# Designing an antibody against a lumazine-binding protein

The target is a lumazine-binding protein from Clonostachys, or possibly one domain of it.

Target sequence: MTSNAKPIPTAEYDAVIAAAQHYFDSLKKADRGLLEDAFHEDATMTGWFLNGTLSKGSYRDLYGYYKAYGPAVDIKARADVIGMTPTTAVVRAEMEGTPDNPYVDFLTLIKVDGKWKIISKVFHAYEKQ

The site is largely helical. One stretch carries Arg32, Glu36 and Asp37, another runs from Arg60 to Tyr69, and strand residues Met45 and Phe49 add hydrophobic surface.

Starting antibody Fv: VH: QVQLQQSGPGLVKPSGTLSLTCAVSGAPSSPLDFWSWVRQSPGRGLEWIGGILYSGFTKYSPSLKSRVTMSVDQPKNQFSLHLTSVTAADTAVYYCARLDAKGEYWGQGTLVTVSS VL: DIQLTQSPSSLSVSVGDRVTITCRASQAINKHLAWYQQKPGKAPKLLLYAASSLESGVPSRFSGSGSGTDFTLTISSLQPEDFATYYCQHDYYDIFFGGGTKVEIK

Antibody residues are marked heavy or light and numbered sequentially along each chain; unmarked residues are the target's. All structures and binding outcomes here are computer predictions, not measurements. Each round modifies the incumbent, the best design so far.

## Round 1: heavy phenylalanine 34 to isoleucine, alanine 101 to phenylalanine, lysine 102 to histidine; light tyrosine 92 to leucine

Heavy Phe34 touches Lys67 and Ala68, heavy Ala101 meets Arg32 and Tyr63, heavy Lys102 pairs with Asp61, and light Tyr92 touches Pro71. Do these substitutions improve recognition?

Prediction: No; recognition is about the same, and the incumbent stays. Heavy Phe101 and light Leu92 spread across more surface, perhaps offsetting lost salt bridges to Asp61 and Lys67.

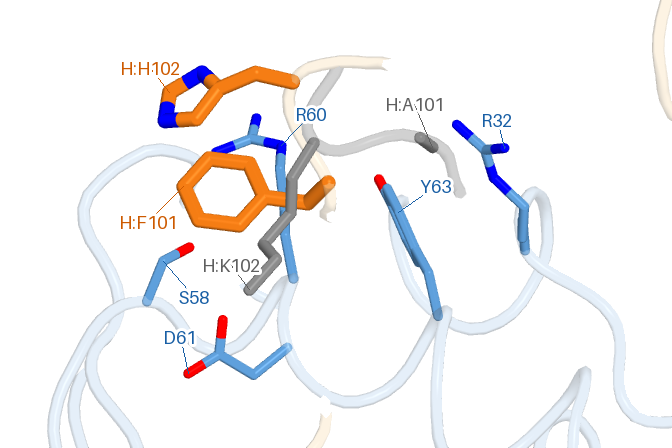
Heavy alanine 101 to phenylalanine and lysine 102 to histidine near Arg60, Asp61 and Tyr63, with old side chains gray, new ones orange and target residues blue. In every panel, a dashed line is a polar contact in that particular model; the text counts only contacts that most of the models share.

## Round 2: heavy phenylalanine 34 to tyrosine; light serine 53 to arginine, tyrosine 92 to leucine, tyrosine 93 to glycine

Heavy Phe34 touches Lys67 and Ala68, both light tyrosines meet Pro71, and light Ser53 lacks a steady partner. Does this set damage the interface?

Prediction: No, it likely benefits binding and becomes the incumbent. Light Arg53 forms salt bridges with Glu36 and Asp37 and hydrogen-bonds to Gly33's backbone. That charge match may explain the gain, though this round isolates nothing.

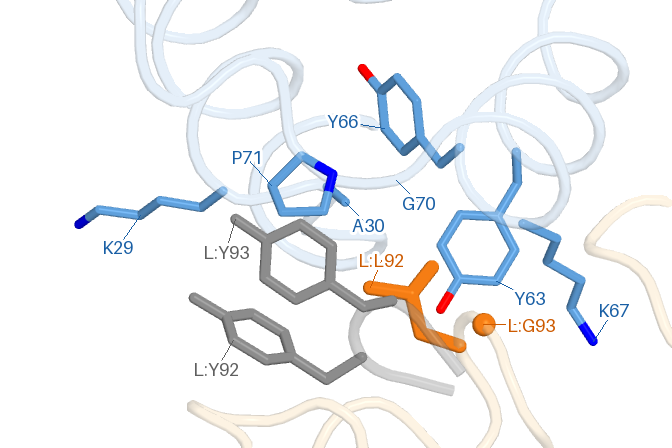
Light tyrosine 92 to leucine and tyrosine 93 to glycine near Ala30, Lys67 and Pro71.

## Round 3: heavy leucine 32 to phenylalanine, aspartate 100 to tyrosine, lysine 102 to aspartate

Heavy Leu32 lies against Phe49, Asp61 and Tyr65, heavy Asp100 grazes Arg32, and heavy Lys102 pairs with Asp61. Should this variant bind worse?

Prediction: Yes, far worse than the incumbent. Heavy Phe32 keeps the same neighbors, but heavy Asp102 gives up the salt bridge. Placing an acid near Asp61 may contribute to the loss.

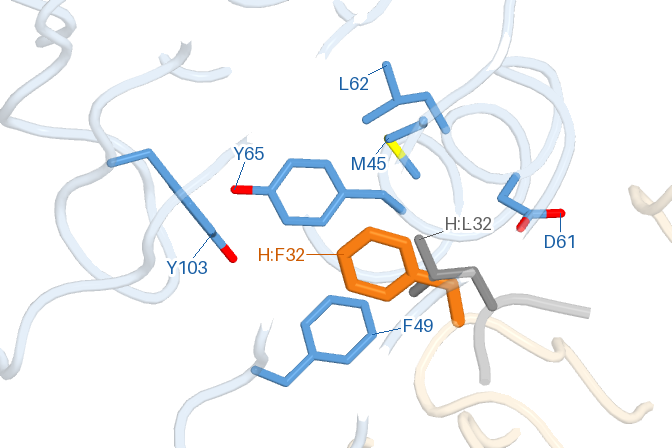
Heavy leucine 32 to phenylalanine near Phe49, Asp61 and Tyr65.

## Round 4: heavy leucine 32 to histidine; light alanine 50 to arginine, aspartate 91 to asparagine

Heavy Leu32 touches Phe49 and Tyr65, light Ala50 grazes Gly33, and light Asp91 hydrogen-bonds to Tyr63. Does binding get worse or better?

Prediction: Far worse, most likely. No reliable bound arrangement emerges, so contacts cannot explain why.

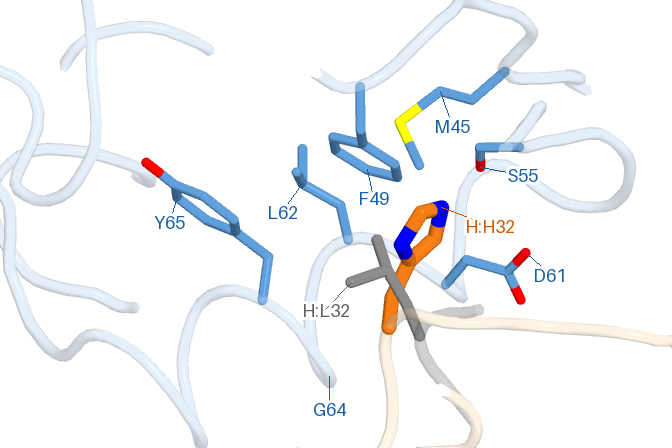
Heavy leucine 32 to histidine, laid onto the earlier design's pose near Phe49, Asp61 and Tyr65.

## Round 5: heavy serine 30 to histidine

Heavy Ser30, in CDR-H1, hydrogen-bonds to Asp61. Does histidine undermine what the incumbent does well?

Prediction: No, it should keep pace, and the incumbent stays. The ring hydrogen-bonds to both Ser55 and Asp61, but heavy Pro31 loses contact with Ser55, possibly an even trade.

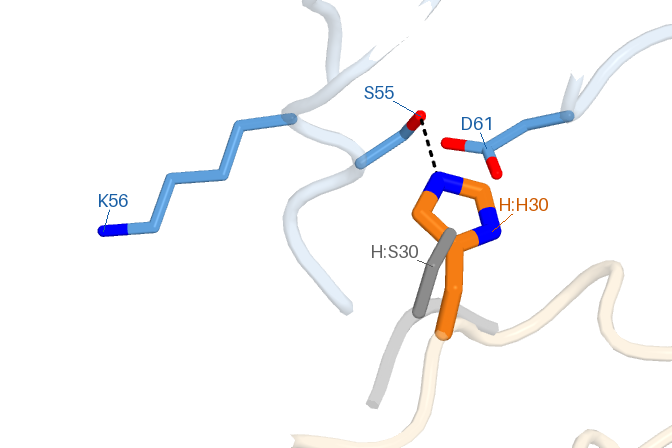
Heavy serine 30 to histidine beside Ser55 and Asp61.

## Round 6: heavy serine 30 to tyrosine, tyrosine 34 to phenylalanine, leucine 53 to isoleucine, aspartate 100 to arginine

The outgoing residues respectively contact Asp61, Lys67, Ala68 and, faintly, Arg32. Would you keep this variant or drop it?

Prediction: Drop it; modelled binding suffers severely. The antibody cannot be placed with confidence, leaving the cause unresolved.

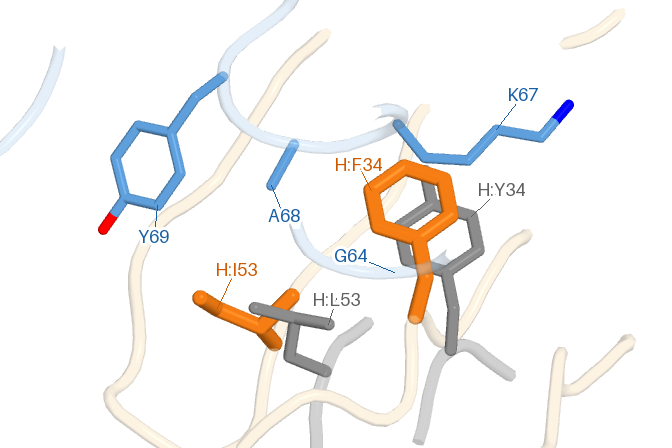
Heavy tyrosine 34 to phenylalanine and leucine 53 to isoleucine near Lys67, Ala68 and Tyr69.

## Round 7: heavy tyrosine 34 to phenylalanine, leucine 99 to valine; light leucine 92 to tyrosine, glycine 93 to tyrosine

Each outgoing residue contacts Lys67, heavy Leu99 through its backbone and light Gly93 only faintly. Does this combination improve recognition?

Prediction: No; recognition is essentially unaffected, and the incumbent stays. Heavy Val99 meets Tyr63, and both light tyrosines return to Pro71. Of round 2's substitutions only light Arg53 remains, suggesting that it supplies that gain.

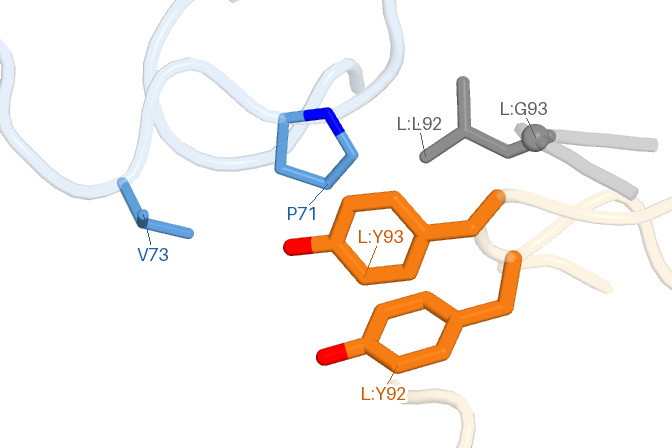
Light leucine 92 to tyrosine and glycine 93 to tyrosine near Pro71 and Val73, with the old binder laid onto the new pose.

## Round 8: heavy leucine 53 to phenylalanine, phenylalanine 57 to histidine; light glutamate 55 to tyrosine

Both heavy residues rest on Ala68, while light Glu55 brushes Arg32. Do these substitutions damage the interface?

Prediction: Yes, binding likely suffers. Heavy Phe53 still reaches Ala68, but heavy His57 and light Tyr55 find no lasting partners. Thinner hydrophobic cover over the helix may be partly responsible.

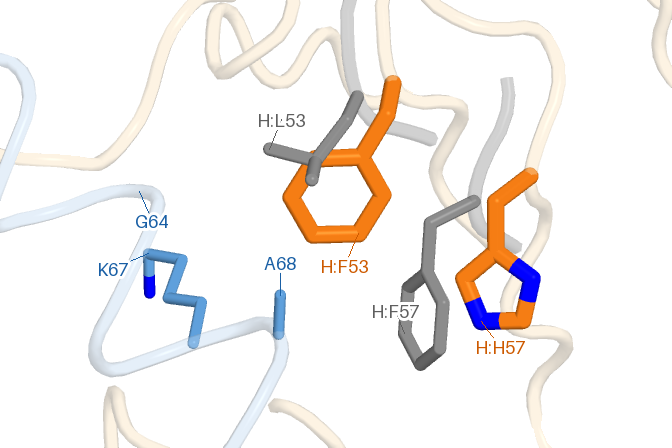
Heavy leucine 53 to phenylalanine and phenylalanine 57 to histidine near Lys67 and Ala68.

## Round 9: light asparagine 30 to serine, leucine 92 to valine, isoleucine 95 to valine

Light Leu92 touches Ala30, Tyr66 and Lys67, light Ile95 grazes Lys67, and light Asn30 has no stable contact. Should this variant bind worse?

Prediction: No, about the same as the incumbent, which stays. None of the new residues steadily engages the target, so light Leu92's packing appears dispensable.

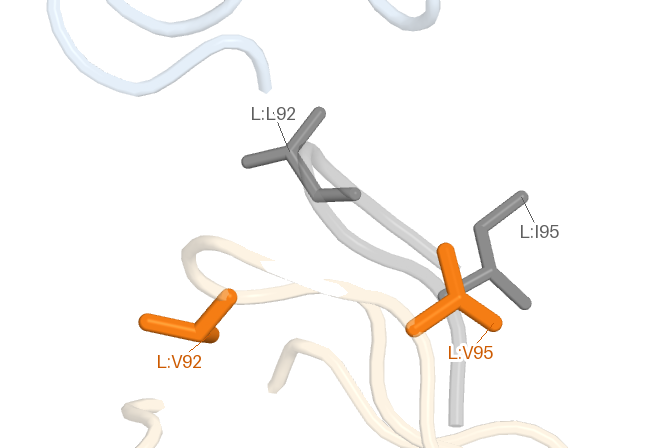
Light leucine 92 to valine and isoleucine 95 to valine, with the old binder laid onto the new pose and no target residue close enough to draw.

## Round 10: light arginine 53 to methionine

Light Arg53, in CDR-L2, holds Gly33, Glu36 and Asp37. Does binding get worse or better with methionine?

Prediction: Worse, most likely. Methionine is long but uncharged and keeps none of these contacts. This lone substitution supports the inference that the acidic patch rewards positive charge.

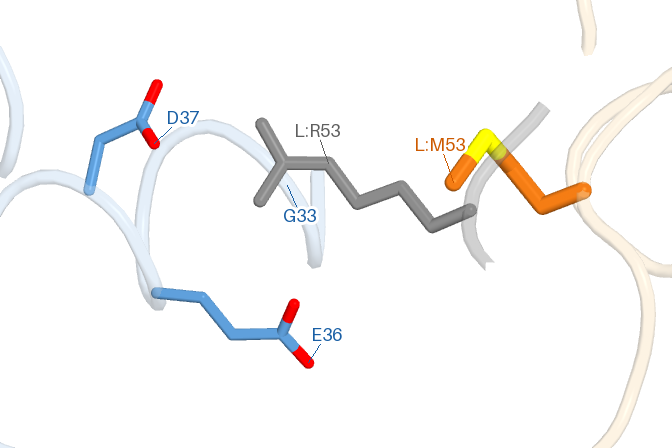
Light arginine 53 to methionine beside Gly33, Glu36 and Asp37.

## Round 11: heavy leucine 32 to phenylalanine; light leucine 92 to tyrosine, aspartate 94 to threonine

Heavy Leu32 meets Phe49, Asp61 and Tyr65, light Leu92 meets Ala30, Tyr66 and Lys67, and light Asp94 is unengaged. Does this set undermine the incumbent's strengths?

Prediction: No, it should build on them, and it becomes the incumbent. The pose shifts, and heavy Phe32 adds Met45 and Leu62, while the new light residues contribute little contact. Fuller hydrophobic packing plausibly helps, suggesting that round 3's loss comes from the accompanying substitutions.

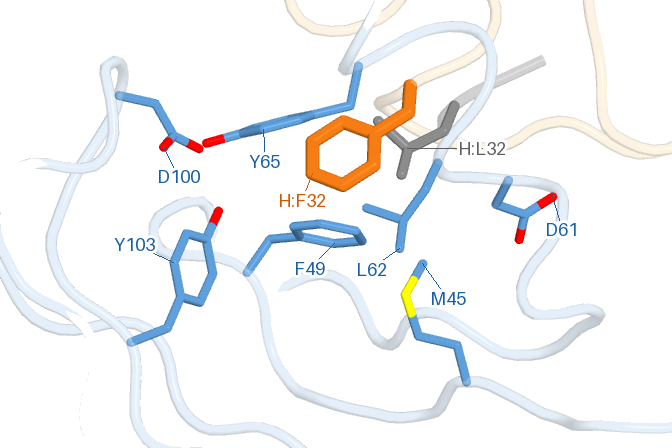
Heavy leucine 32 to phenylalanine among Met45, Phe49, Leu62 and Tyr65.

## Round 12: heavy tyrosine 34 to serine, leucine 53 to valine; light tyrosine 49 to tryptophan

The heavy pair covers Gly64 and Lys67 through Tyr69. Light Tyr49, in the framework, lies against Arg32 and hydrogen-bonds to Glu36. Would you keep this variant or drop it?

Prediction: Drop it; computed binding falls sharply. No dependable pose is available to show why, though smaller heavy side chains could leave gaps and tryptophan could crowd its neighbors.

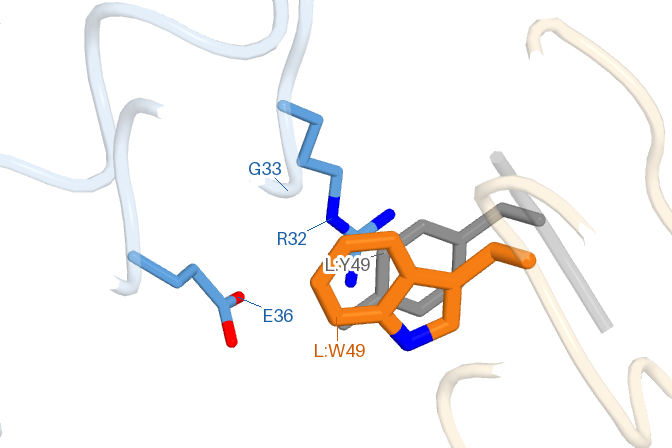
Light tyrosine 49 to tryptophan near Arg32, Gly33 and Glu36.

## Round 13: light histidine 32 to asparagine

Light His32, in CDR-L1, touches Ala30 and hydrogen-bonds to Lys29's backbone. Does asparagine improve recognition?

Prediction: Yes, recognition should improve, making this the incumbent. Light Asn32 bonds to both residues' backbones, while light Gln89 and light Ile95 gain contact with Lys67. The compact amide probably fits this backbone better than the ring.

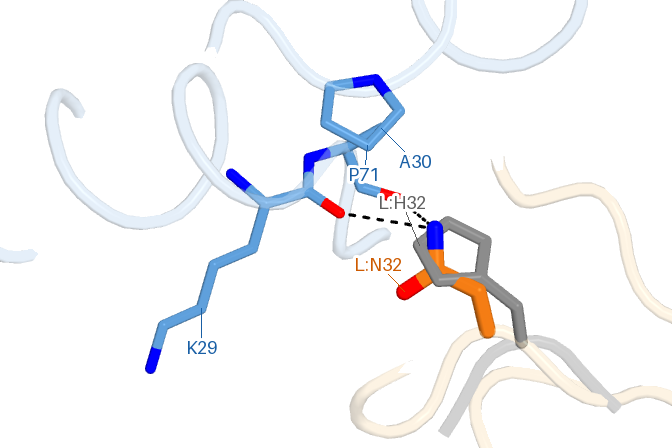
Light histidine 32 to asparagine beside Lys29 and Ala30.

## Round 14: heavy leucine 99 to glutamate; light asparagine 32 to glycine, tyrosine 49 to histidine

Heavy Leu99 touches Tyr63 and Lys67, light Asn32 bonds to Lys29 and Ala30, and light Tyr49 meets Arg32 and Glu36. Does this combination damage the interface?

Prediction: Yes, binding likely suffers greatly. Light His49 keeps its partners, and heavy Glu99 forms salt bridges with Arg32 and Lys67. However, light Gly32 loses the backbone bonds, and light Gln89 and light Asp91 lose their bonds to Lys67. These losses, with the cost of burying charge, may outweigh the new pairs.

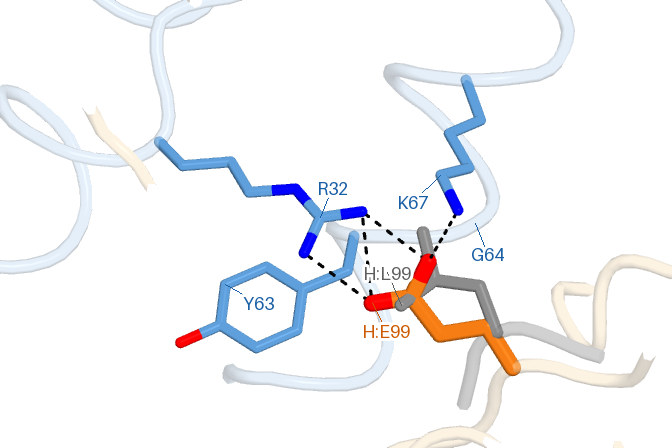
Heavy leucine 99 to glutamate near Arg32, Tyr63 and Lys67.

## Round 15: heavy leucine 53 to glutamine

Heavy Leu53, in CDR-H2, rests on Ala68 and Tyr69. Should the glutamine variant bind worse?

Prediction: Yes, far worse than the incumbent. The pose shifts, heavy Gln53 and heavy Phe57 both miss Tyr69, and heavy Lys59 loses its bond to Ala68's backbone. A polar amide seems poorly suited to this hydrophobic patch.

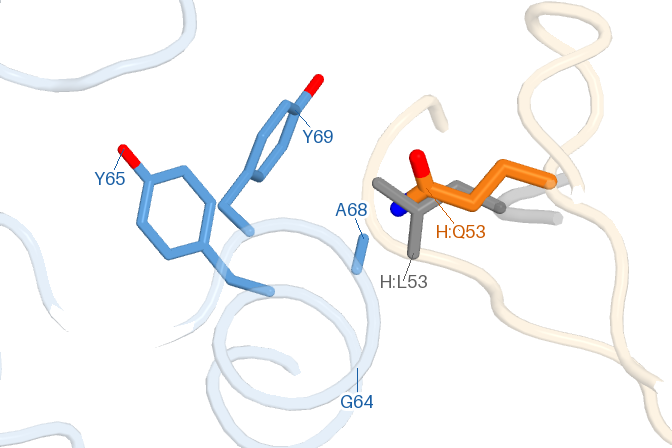
Heavy leucine 53 to glutamine near Ala68 and Tyr69.

## Round 16: heavy serine 30 to histidine, phenylalanine 32 to tryptophan, tryptophan 35 to tyrosine

Heavy Ser30 grazes Asp61, heavy Phe32 meets Met45, Phe49, Asp61, Leu62 and Tyr65, and heavy Trp35 lacks steady contact. Does binding get worse or better?

Prediction: Better, most likely, and the variant becomes the incumbent. Heavy Trp32 reaches Tyr103, heavy His30 hydrogen-bonds to Ser55 and Asp61, and heavy Tyr35 remains unengaged. Since histidine alone is neutral in round 5, the larger ring at heavy 32 is a plausible but unproven cause.

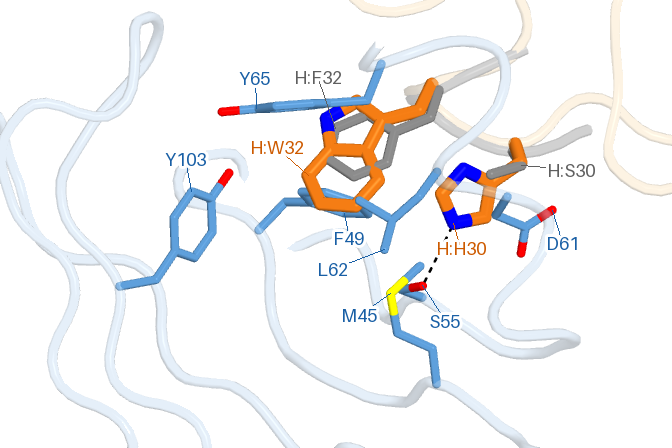
Heavy phenylalanine 32 to tryptophan and serine 30 to histidine near Phe49, Ser55, Asp61 and Tyr103.

## The combined substitutions

The overall best design carries forward rounds 2, 11, 13 and 16, and is predicted to bind far better than the start.

Final sequence: VH: QVQLQQSGPGLVKPSGTLSLTCAVSGAPSHPWDYYSWVRQSPGRGLEWIGGILYSGFTKYSPSLKSRVTMSVDQPKNQFSLHLTSVTAADTAVYYCARLDAKGEYWGQGTLVTVSS VL: DIQLTQSPSSLSVSVGDRVTITCRASQAINKNLAWYQQKPGKAPKLLLYAASRLESGVPSRFSGSGSGTDFTLTISSLQPEDFATYYCQHDYGTIFFGGGTKVEIK

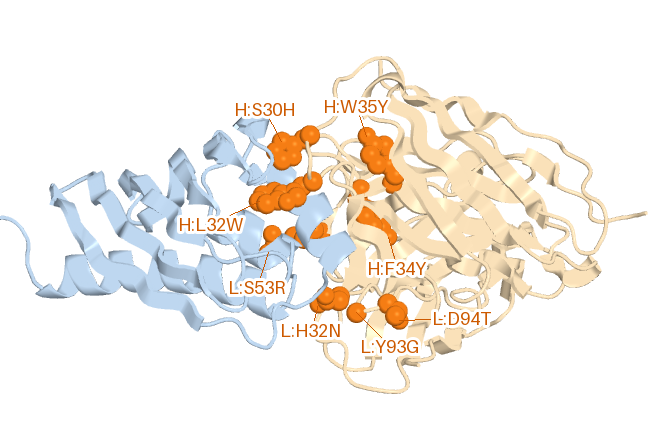
The final complex, target pale blue and binder pale orange, with side chains that differ from the start as orange spheres.

The predictions most directly favor arginine at light 53 against Glu36 and Asp37, asparagine at light 32 against the Lys29 and Ala30 backbone, and hydrophobic leucine at heavy 53 over Ala68 and Tyr69. Grouped substitutions also support a large aromatic at heavy 32, among Met45, Phe49 and Tyr65. The favored design retains light Tyr49 beside Arg32 and surrounds Lys67 with heavy Leu99, light Gln89 and light Asp91, while light 92 tolerates several side chains.

The predictions disfavor removing the charge at light 53 or making heavy 53 polar. Less certainly, they argue against acids at heavy 99 or 102, and against trading established hydrogen bonds and packing for extra salt bridges.